Interviewer: What surface does this minibinder cover on its target, a phage major tail tube protein from Alteromonadales?

Designer: Its two helices lie across largely hydrophobic strands, their neighbouring loops and a helical stretch near the target's C-terminus.

Interviewer: The target sequence is: MAKSPKILKKFKLSVDGQGYLGIADEITLPKVTVKTREVTSGFQAPIELDIGQLEKLEGSITLLEYNDAVMKLLGGWGVKTTTMTARGAIQAQGEAPVPVVVTLEGFFKEVDMGNWKDGEEAKLTMQYTVQKYQLKIGQDEIYNIDLYNDTRIINGKDQMKLLRAAIGE

The starting binder is: SELEEFLESLEQLLERLERYVEIAKKSSSEQSKEIVPMLEDMIEQTEEYIEAVKKIIEKAEKSS

This is the structural model for those sequences.
């Protein structure tokens, strides 16, 4: 079975300036891809590496509980970049938890508010355009990608700078 | 060389991701188990990086 970009469930969600927003039911993460292209030039066959375009990934964030911070966030919908942080962990039984922290910066594209009035549990689903993506697991910064500044940091190293320097001499 | 250091860093990352997969798979927590596909996708991406860097190193050595 093909492995698709994955949904984080039950992560604690917060937003800069708003604080805790609740437990995110589901968060769809960006997919980081690597492409290689060969560029043929005379007697050489140099390789061009196209690292770290985030495929257009709309974050899909669903909230199960509502509070004043969520309502304030909805009041500002559609006009500003927002930095959202989702926190969870992985833990083997009997061991210390390993924290998993995802930071997404972007802006909201669309909101589906569901049935807020009826006393039934409603889900608030937000579509979210990603411009910056940071993923930390334990003490490791796995990804730190900034599309505005063309930054691709993987395992703490800016791999685009290293590759350009090595190729360009 | 910087490319060889980069390759080594990617190989170390791959080892850590495989360890995190084992931790997540051993968990009784639904949250941990749902992280496994993300970790496996990251492993696949890292393997692609490793292969790309090896090709760059190989071609640079042939061109010098």

How should we read the comparisons?

Designer: Every structure and outcome reflects a computed view of the interface, not a laboratory measurement. Each variant is compared with the template, the best design so far.

Interviewer: Would p.Leu39Gln + p.Glu40Tyr make the binder better?

Designer: Probably not; it looks worse, with no reliable placement on the target. In the binder's second helix, Leu39 only grazes target Ile137 and Glu40 has no steady partner, so direct contacts explain little.

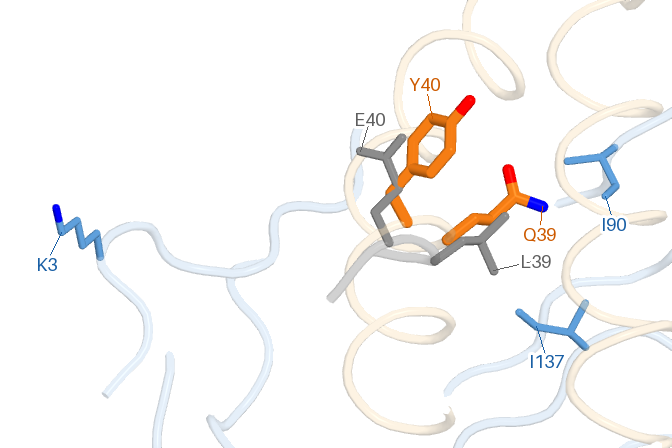
Binder p.Leu39Gln + p.Glu40Tyr, with old side chains gray, new ones orange, and target Lys3, Ile90 and Ile137 blue. In every panel, a dashed line is a polar contact in that particular model; the description keeps to bonds found in a majority of the models.

Interviewer: In the model, does p.Lys26Ser + p.Gln31Glu + p.Tyr49Ile tighten or loosen the complex?

Designer: It loosens the modelled complex, leaving its arrangement uncertain. Binder Lys26 originally touches target Ala92, and binder Tyr49 meets target Val34 and Ile154. Binder Gln31 hydrogen-bonds to the target backbone at Lys9, Lys10 and Ala89; glutamate lacks its amide donor, which may contribute.

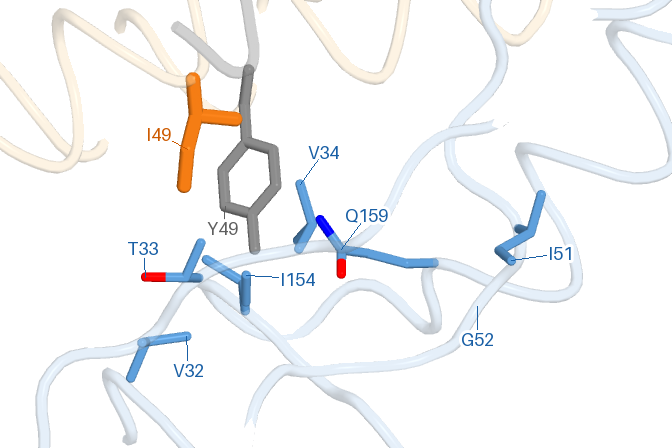
Binder p.Tyr49Ile beside target Val34, Ile51 and Ile154.

Interviewer: What is the net effect of p.Leu3Ala + p.Gln45Asp?

Designer: Essentially none is predicted, so the template stays. Binder Ala3 loses leucine's packing against target Ala166. Binder position 45 trades a hydrogen bond to target Val32's backbone for a salt bridge with target Lys3. Gains and losses may cancel.

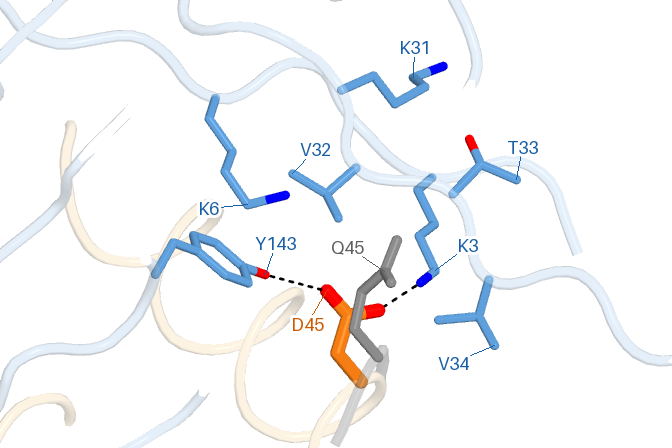
Binder p.Gln45Asp beside target Lys3, Lys31 and Val32.

Interviewer: Is p.Gln31Ile + p.Gln45Met deleterious to binding?

Designer: Yes, it is predicted to be, and no dependable complex emerges. Both binder glutamines hydrogen-bond to the target backbone, which these hydrophobic side chains are poorly equipped to do.

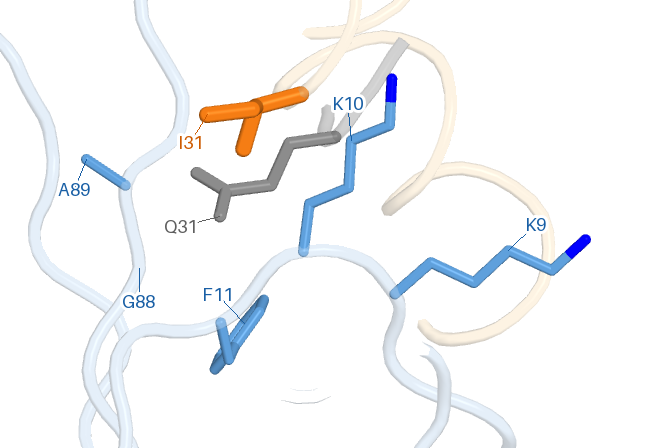
Binder p.Gln31Ile beside target Lys10, Phe11 and Ala89.

Interviewer: True or false: p.Arg16Asn + p.Tyr20Leu would cost some binding.

Designer: True; the predicted loss is large, and the binder's position becomes unclear. In the template's first helix, Arg16 forms a salt bridge with target Asp140. Binder Tyr20 rests on target Ile90, Val98 and Ile137 while hydrogen-bonding to Asp140 and the Ile137 backbone. Losing the charge, ring and hydroxyl probably dismantles that cluster.

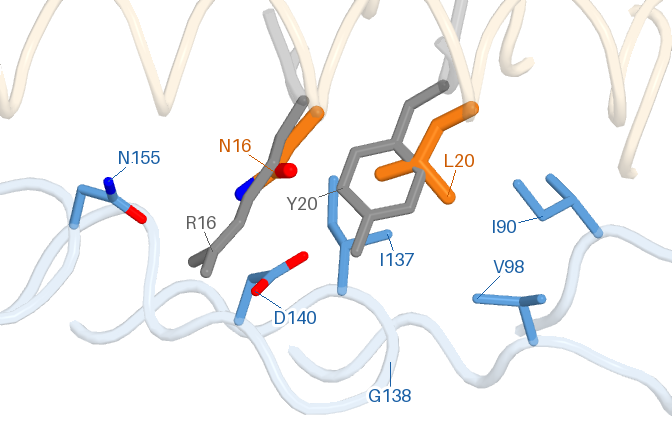
Binder p.Arg16Asn + p.Tyr20Leu beside target Val98, Ile137 and Asp140.

Interviewer: Would p.Ser32Asp + p.Lys55Leu improve the binder?

Designer: Probably not; it looks worse and finds no convincing fit. Binder Ser32 sits against target Ile90 and bonds to target Gln91's backbone, where a carboxylate may be hard to accommodate. Binder Lys55 only brushes target Ile47.

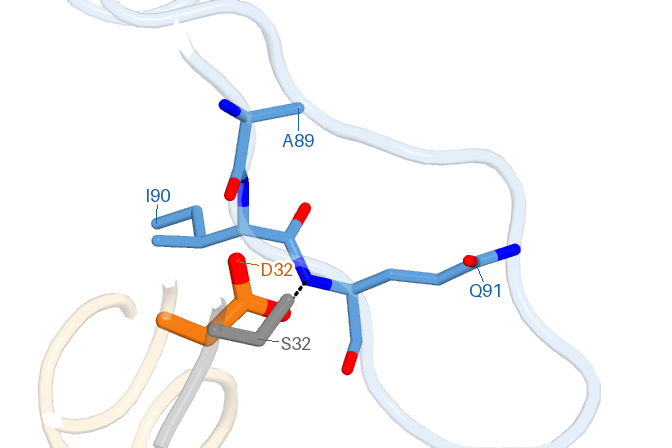
Binder p.Ser32Asp beside target Ala89, Ile90 and Gln91.

Interviewer: Does p.Phe6Ser + p.Leu13Trp + p.Gln45Leu tighten or loosen the complex?

Designer: The modelled complex loosens, and its new contacts cannot be trusted. Serine removes the binder ring lying against target Gln159 and Leu162, tryptophan may crowd target Asn155, and leucine's side chain cannot hydrogen-bond to target Val32. Any could contribute.

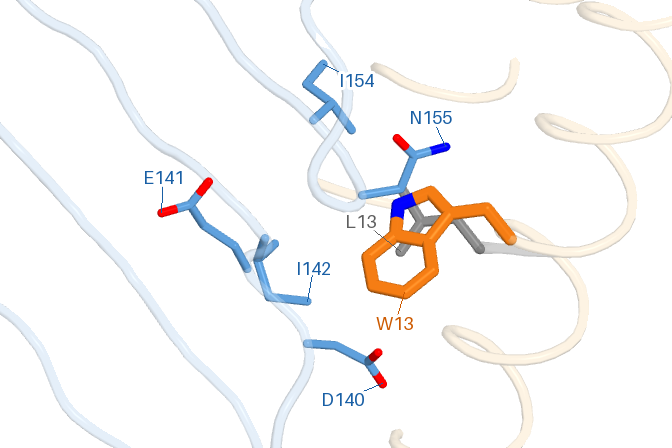
Binder p.Leu13Trp beside target Ile142, Ile154 and Asn155.

Interviewer: What is the net effect of p.Leu3Ala + p.Glu34Arg + p.Pro37Asp?

Designer: A predicted loss in binding, with no settled geometry. Binder Glu34 lies against target Lys9, so arginine might be repelled. Binder Pro37 has no consistent contact, and Ala3 appears earlier in a neutral combination.

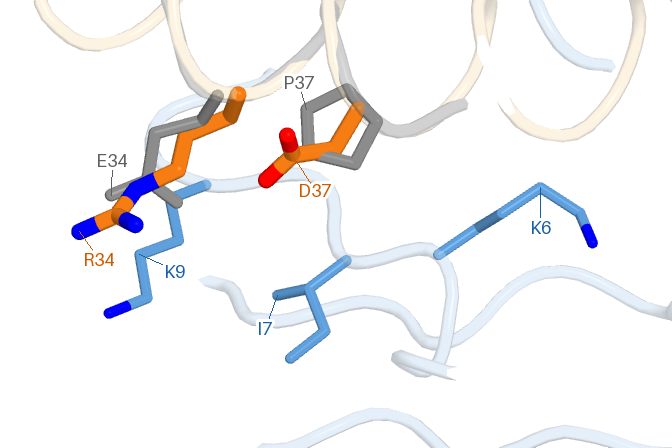
Binder p.Glu34Arg + p.Pro37Asp beside target Lys6, Ile7 and Lys9.

Interviewer: Is p.Gln31Leu + p.Met38Lys deleterious?

Designer: Yes, according to the model, which cannot place it securely. Binder position 31 again loses its amide. Binder Met38 contacts target Lys6 and Leu8, so lysine would bring positive charge beside a like charge and a hydrophobic side chain.

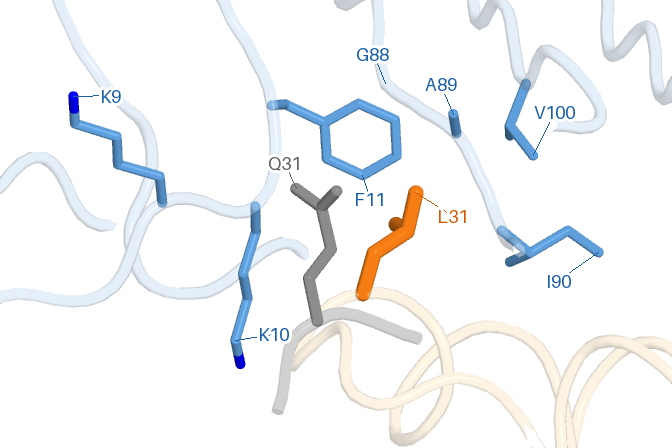
Binder p.Gln31Leu beside target Lys10, Phe11 and Ala89.

Interviewer: True or false: p.Glu2Ile + p.Tyr20Leu would cost binding.

Designer: True, a great deal in the prediction, with no credible docking. Binder Glu2 touches target Leu162, but suspicion falls on binder Tyr20, whose replacement accompanies a large loss even with Arg16 intact.

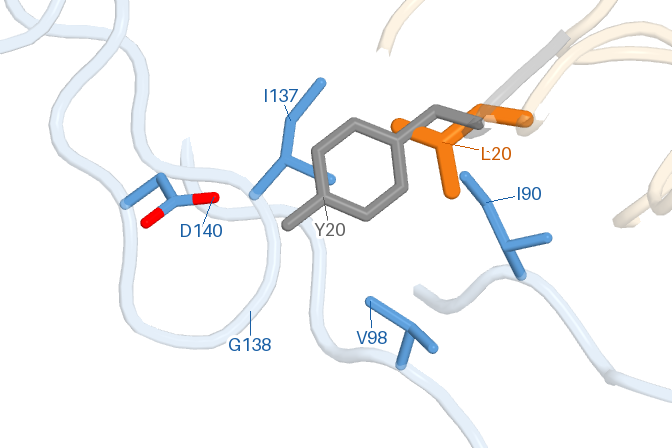
Binder p.Tyr20Leu beside target Ile90, Ile137 and Asp140.

Interviewer: Would p.Glu2Pro + p.Ser9Asn make the binder better?

Designer: Probably, yes, and this becomes the template. Binder position 2 shifts from target Leu162 to Ala165 and Ala166, small nonpolar partners for proline, which helices tolerate at their start. Binder Ser9 bonds to target Asn155 through its own backbone; Asn9 bonds to that residue and also reaches target Ile154's backbone, plausibly through its longer amide. Either substitution could supply the gain.

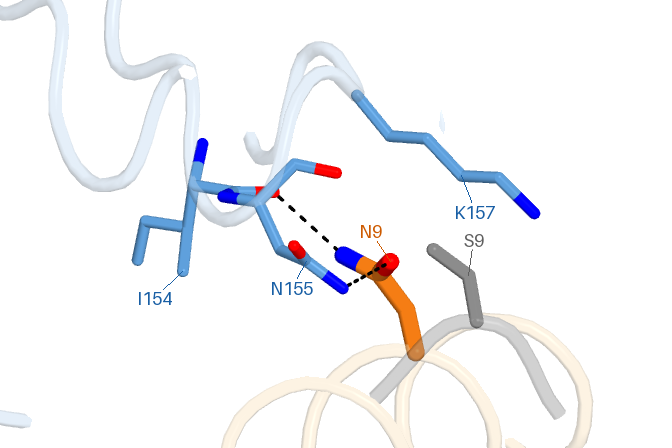
Binder p.Ser9Asn beside target Ile154, Asn155 and Lys157.

Interviewer: Does p.Leu13Arg + p.Tyr20Glu tighten or loosen the complex?

Designer: It greatly loosens the computed complex, leaving no reliable orientation. Binder Leu13 contacts target Ile142 and Asn155, and arginine may put charge against that isoleucine. Binder Glu20 would face both a hydrophobic patch and the target's acidic Asp140.

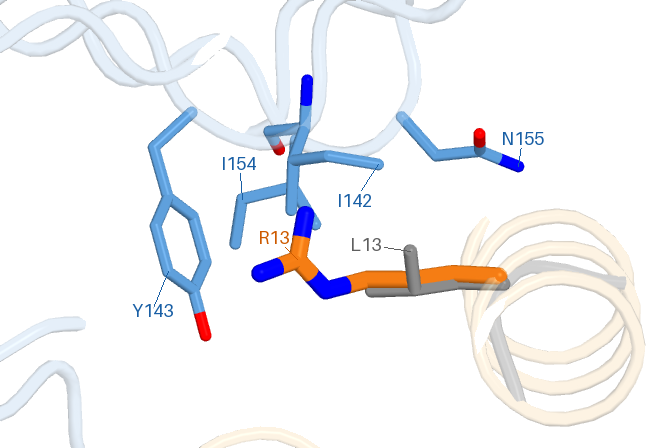
Binder p.Leu13Arg, overlaid on the template's pose, beside target Ile142 and Asn155.

Interviewer: What is the net effect of p.Phe6Leu + p.Leu17Glu + p.Leu39Arg?

Designer: A large predicted loss, with the interface unresolved. Binder position 6 gives up its ring against target Gln159 and Leu162. Binder Leu17 and Leu39 scarcely engage the target, so charges there might instead disturb packing between the binder's helices.

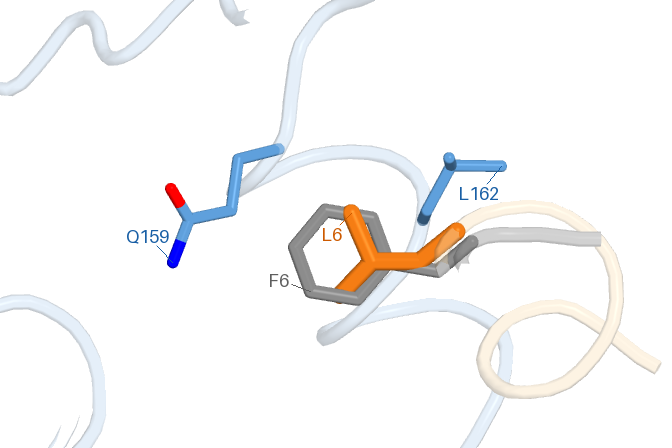
Binder p.Phe6Leu, overlaid on the template's pose, beside target Gln159 and Leu162.

Interviewer: Is p.Tyr20Lys + p.Glu48Pro deleterious?

Designer: Yes, severely in the prediction, and placement is doubtful. Lysine might pair with target Asp140, but cannot reproduce tyrosine's flat ring. Proline removes binder Glu48's salt bridge to target Lys31 and may kink the second helix.

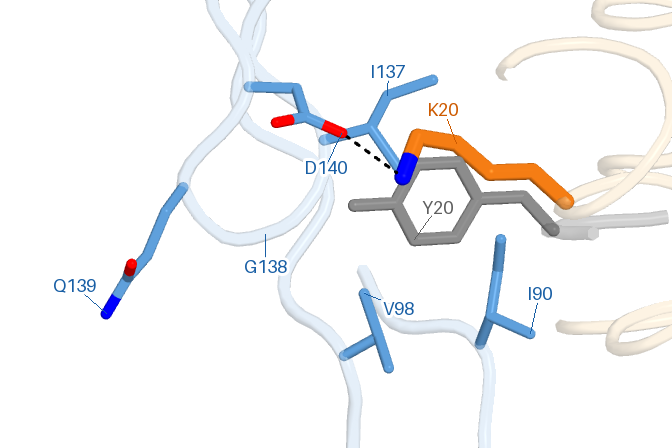
Binder p.Tyr20Lys beside target Val98, Ile137 and Asp140.

Interviewer: True or false: p.Glu34Ser + p.Gln45Thr would cost binding.

Designer: False; it gains predicted binding, and both substitutions carry forward. Binder Ser34 keeps glutamate's contact with target Lys9, adds a hydrogen bond to its backbone and touches target Leu8. Binder Thr45 gives up the bond to target Val32 and only skims the surface. Smaller side chains may let the binder settle closer; its Phe6 now reaches target Ile51.

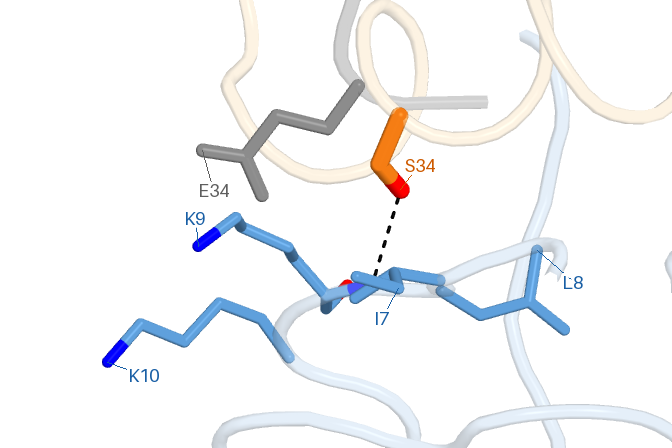
Binder p.Glu34Ser beside target Leu8 and Lys9.

Interviewer: Would p.Ile23Gly + p.Glu30Asp + p.Thr45Trp improve the binder?

Designer: Probably not; it looks worse. Binder Trp45 gains packing against target Val34, but binder Gly23 largely loses target Ile90, and the shorter Asp30 no longer holds target Lys9 and Lys10. Binder Ile35 also loses target Ile90, so uncovering that hydrophobic residue may outweigh the gain.

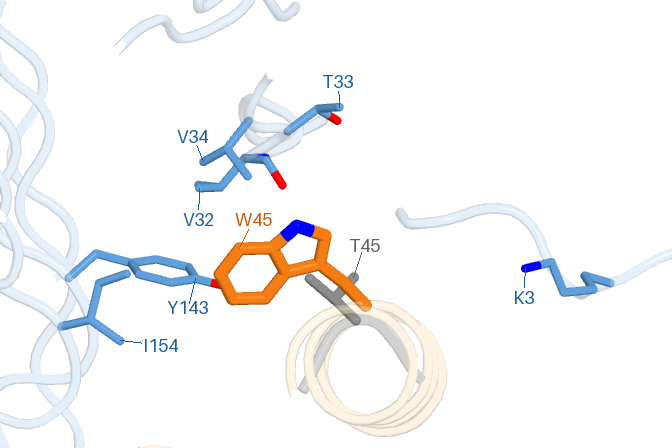
Binder p.Thr45Trp beside target Val32, Val34 and Tyr143.

Interviewer: Does p.Ser27Ala + p.Lys59Phe + p.Lys62Arg tighten or loosen the complex?

Designer: It tightens the modelled complex and becomes the template. Binder Phe59 rests against target Pro46, whereas lysine has no steady partner. In the binder's loop, Ala27 loses serine's bond to target Gln91's backbone, while binder position 62 stays unengaged. Aromatic packing against proline is a plausible cause, though it is not isolated.

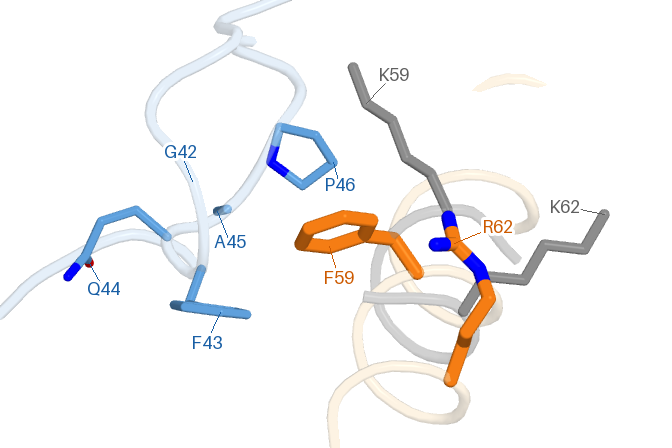
Binder p.Lys59Phe + p.Lys62Arg beside target Phe43, Ala45 and Pro46.

Interviewer: What is the net effect of p.Leu13Gln + p.Lys26Glu + p.Met38Arg?

Designer: A large loss in predicted binding. Binder Gln13 and Arg38 gain hydrogen bonds to the target backbone at Ile142 and Pro30 respectively, and binder Glu26 meets target Ala92. However, binder position 38 loses target Leu8, and binder Met42 loses target Ile142. The contacts alone explain little; burying polar groups may cost more than the new bonds repay.

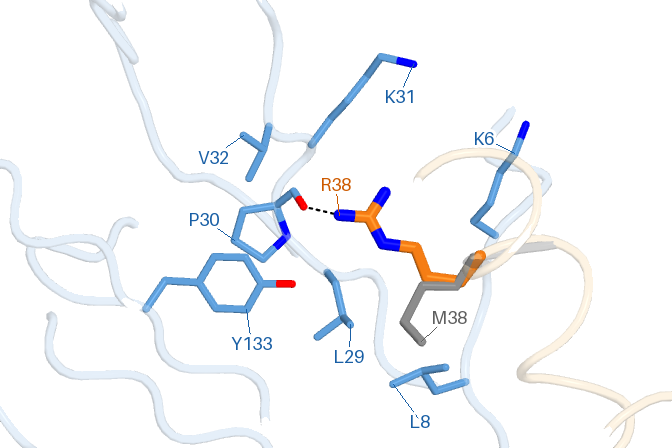
Binder p.Met38Arg beside target Lys6, Leu8, Leu29 and Pro30.

Interviewer: Is p.Glu5Ile + p.Ala24Phe + p.Pro37Tyr deleterious?

Designer: Yes, strongly so in the model, which offers no trustworthy arrangement. Isoleucine removes binder Glu5's salt bridge to target Lys157, and phenylalanine may be too bulky where binder Ala24 meets target Ile90. Binder Pro37 only grazes target Lys6.

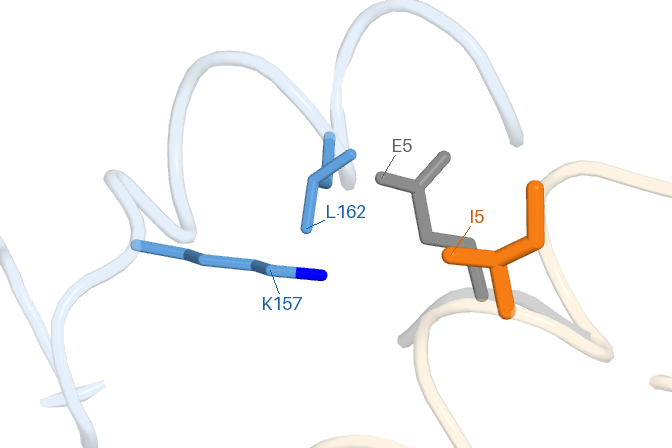
Binder p.Glu5Ile, overlaid on the template's pose, beside target Lys157 and Leu162.

Interviewer: Which design comes out best overall?

Designer: The one carrying p.Glu2Pro + p.Ser9Asn + p.Ser27Ala + p.Glu34Ser + p.Gln45Thr + p.Lys59Phe + p.Lys62Arg. It is predicted to be far better than the start, with a confidently modelled interface.

Its sequence is: SPLEEFLENLEQLLERLERYVEIAKKASSEQSKSIVPMLEDMIETTEEYIEAVKKIIEFAERSS

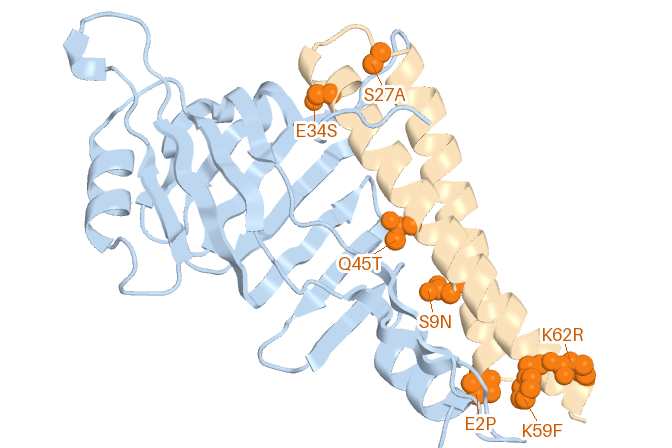
The whole final complex, with the target pale blue, the binder pale orange and side chains differing from the start as orange spheres.

Interviewer: What does this target want from a binder?

Designer: The predictions favor hydrophobic coverage bordered by hydrogen bonds to the target backbone. On the binder's first helix, that means Tyr20 against target Val98, Ile137 and Asp140, supported by binder Arg16, with Leu13 over target Ile142 and Phe6 against target Leu162. Binder Ile23, Ala24 and Ile35 cover target Ile90, while binder Met38, Met42 and Tyr49 continue the packing along the second helix.

For backbone bonds, they favor neutral polar residues: binder Asn9, Gln31, Ser32 and Ser34. At the binder's ends, Pro2 and Phe59 offer nonpolar rings to target Ala166 and Pro46 respectively.

They disfavor replacing binder Tyr20 or Gln31, putting polar or charged side chains at binder positions 13, 38 and 39, and possibly adding bulk at 24. Because every variant combines substitutions, each single-position preference remains an inference.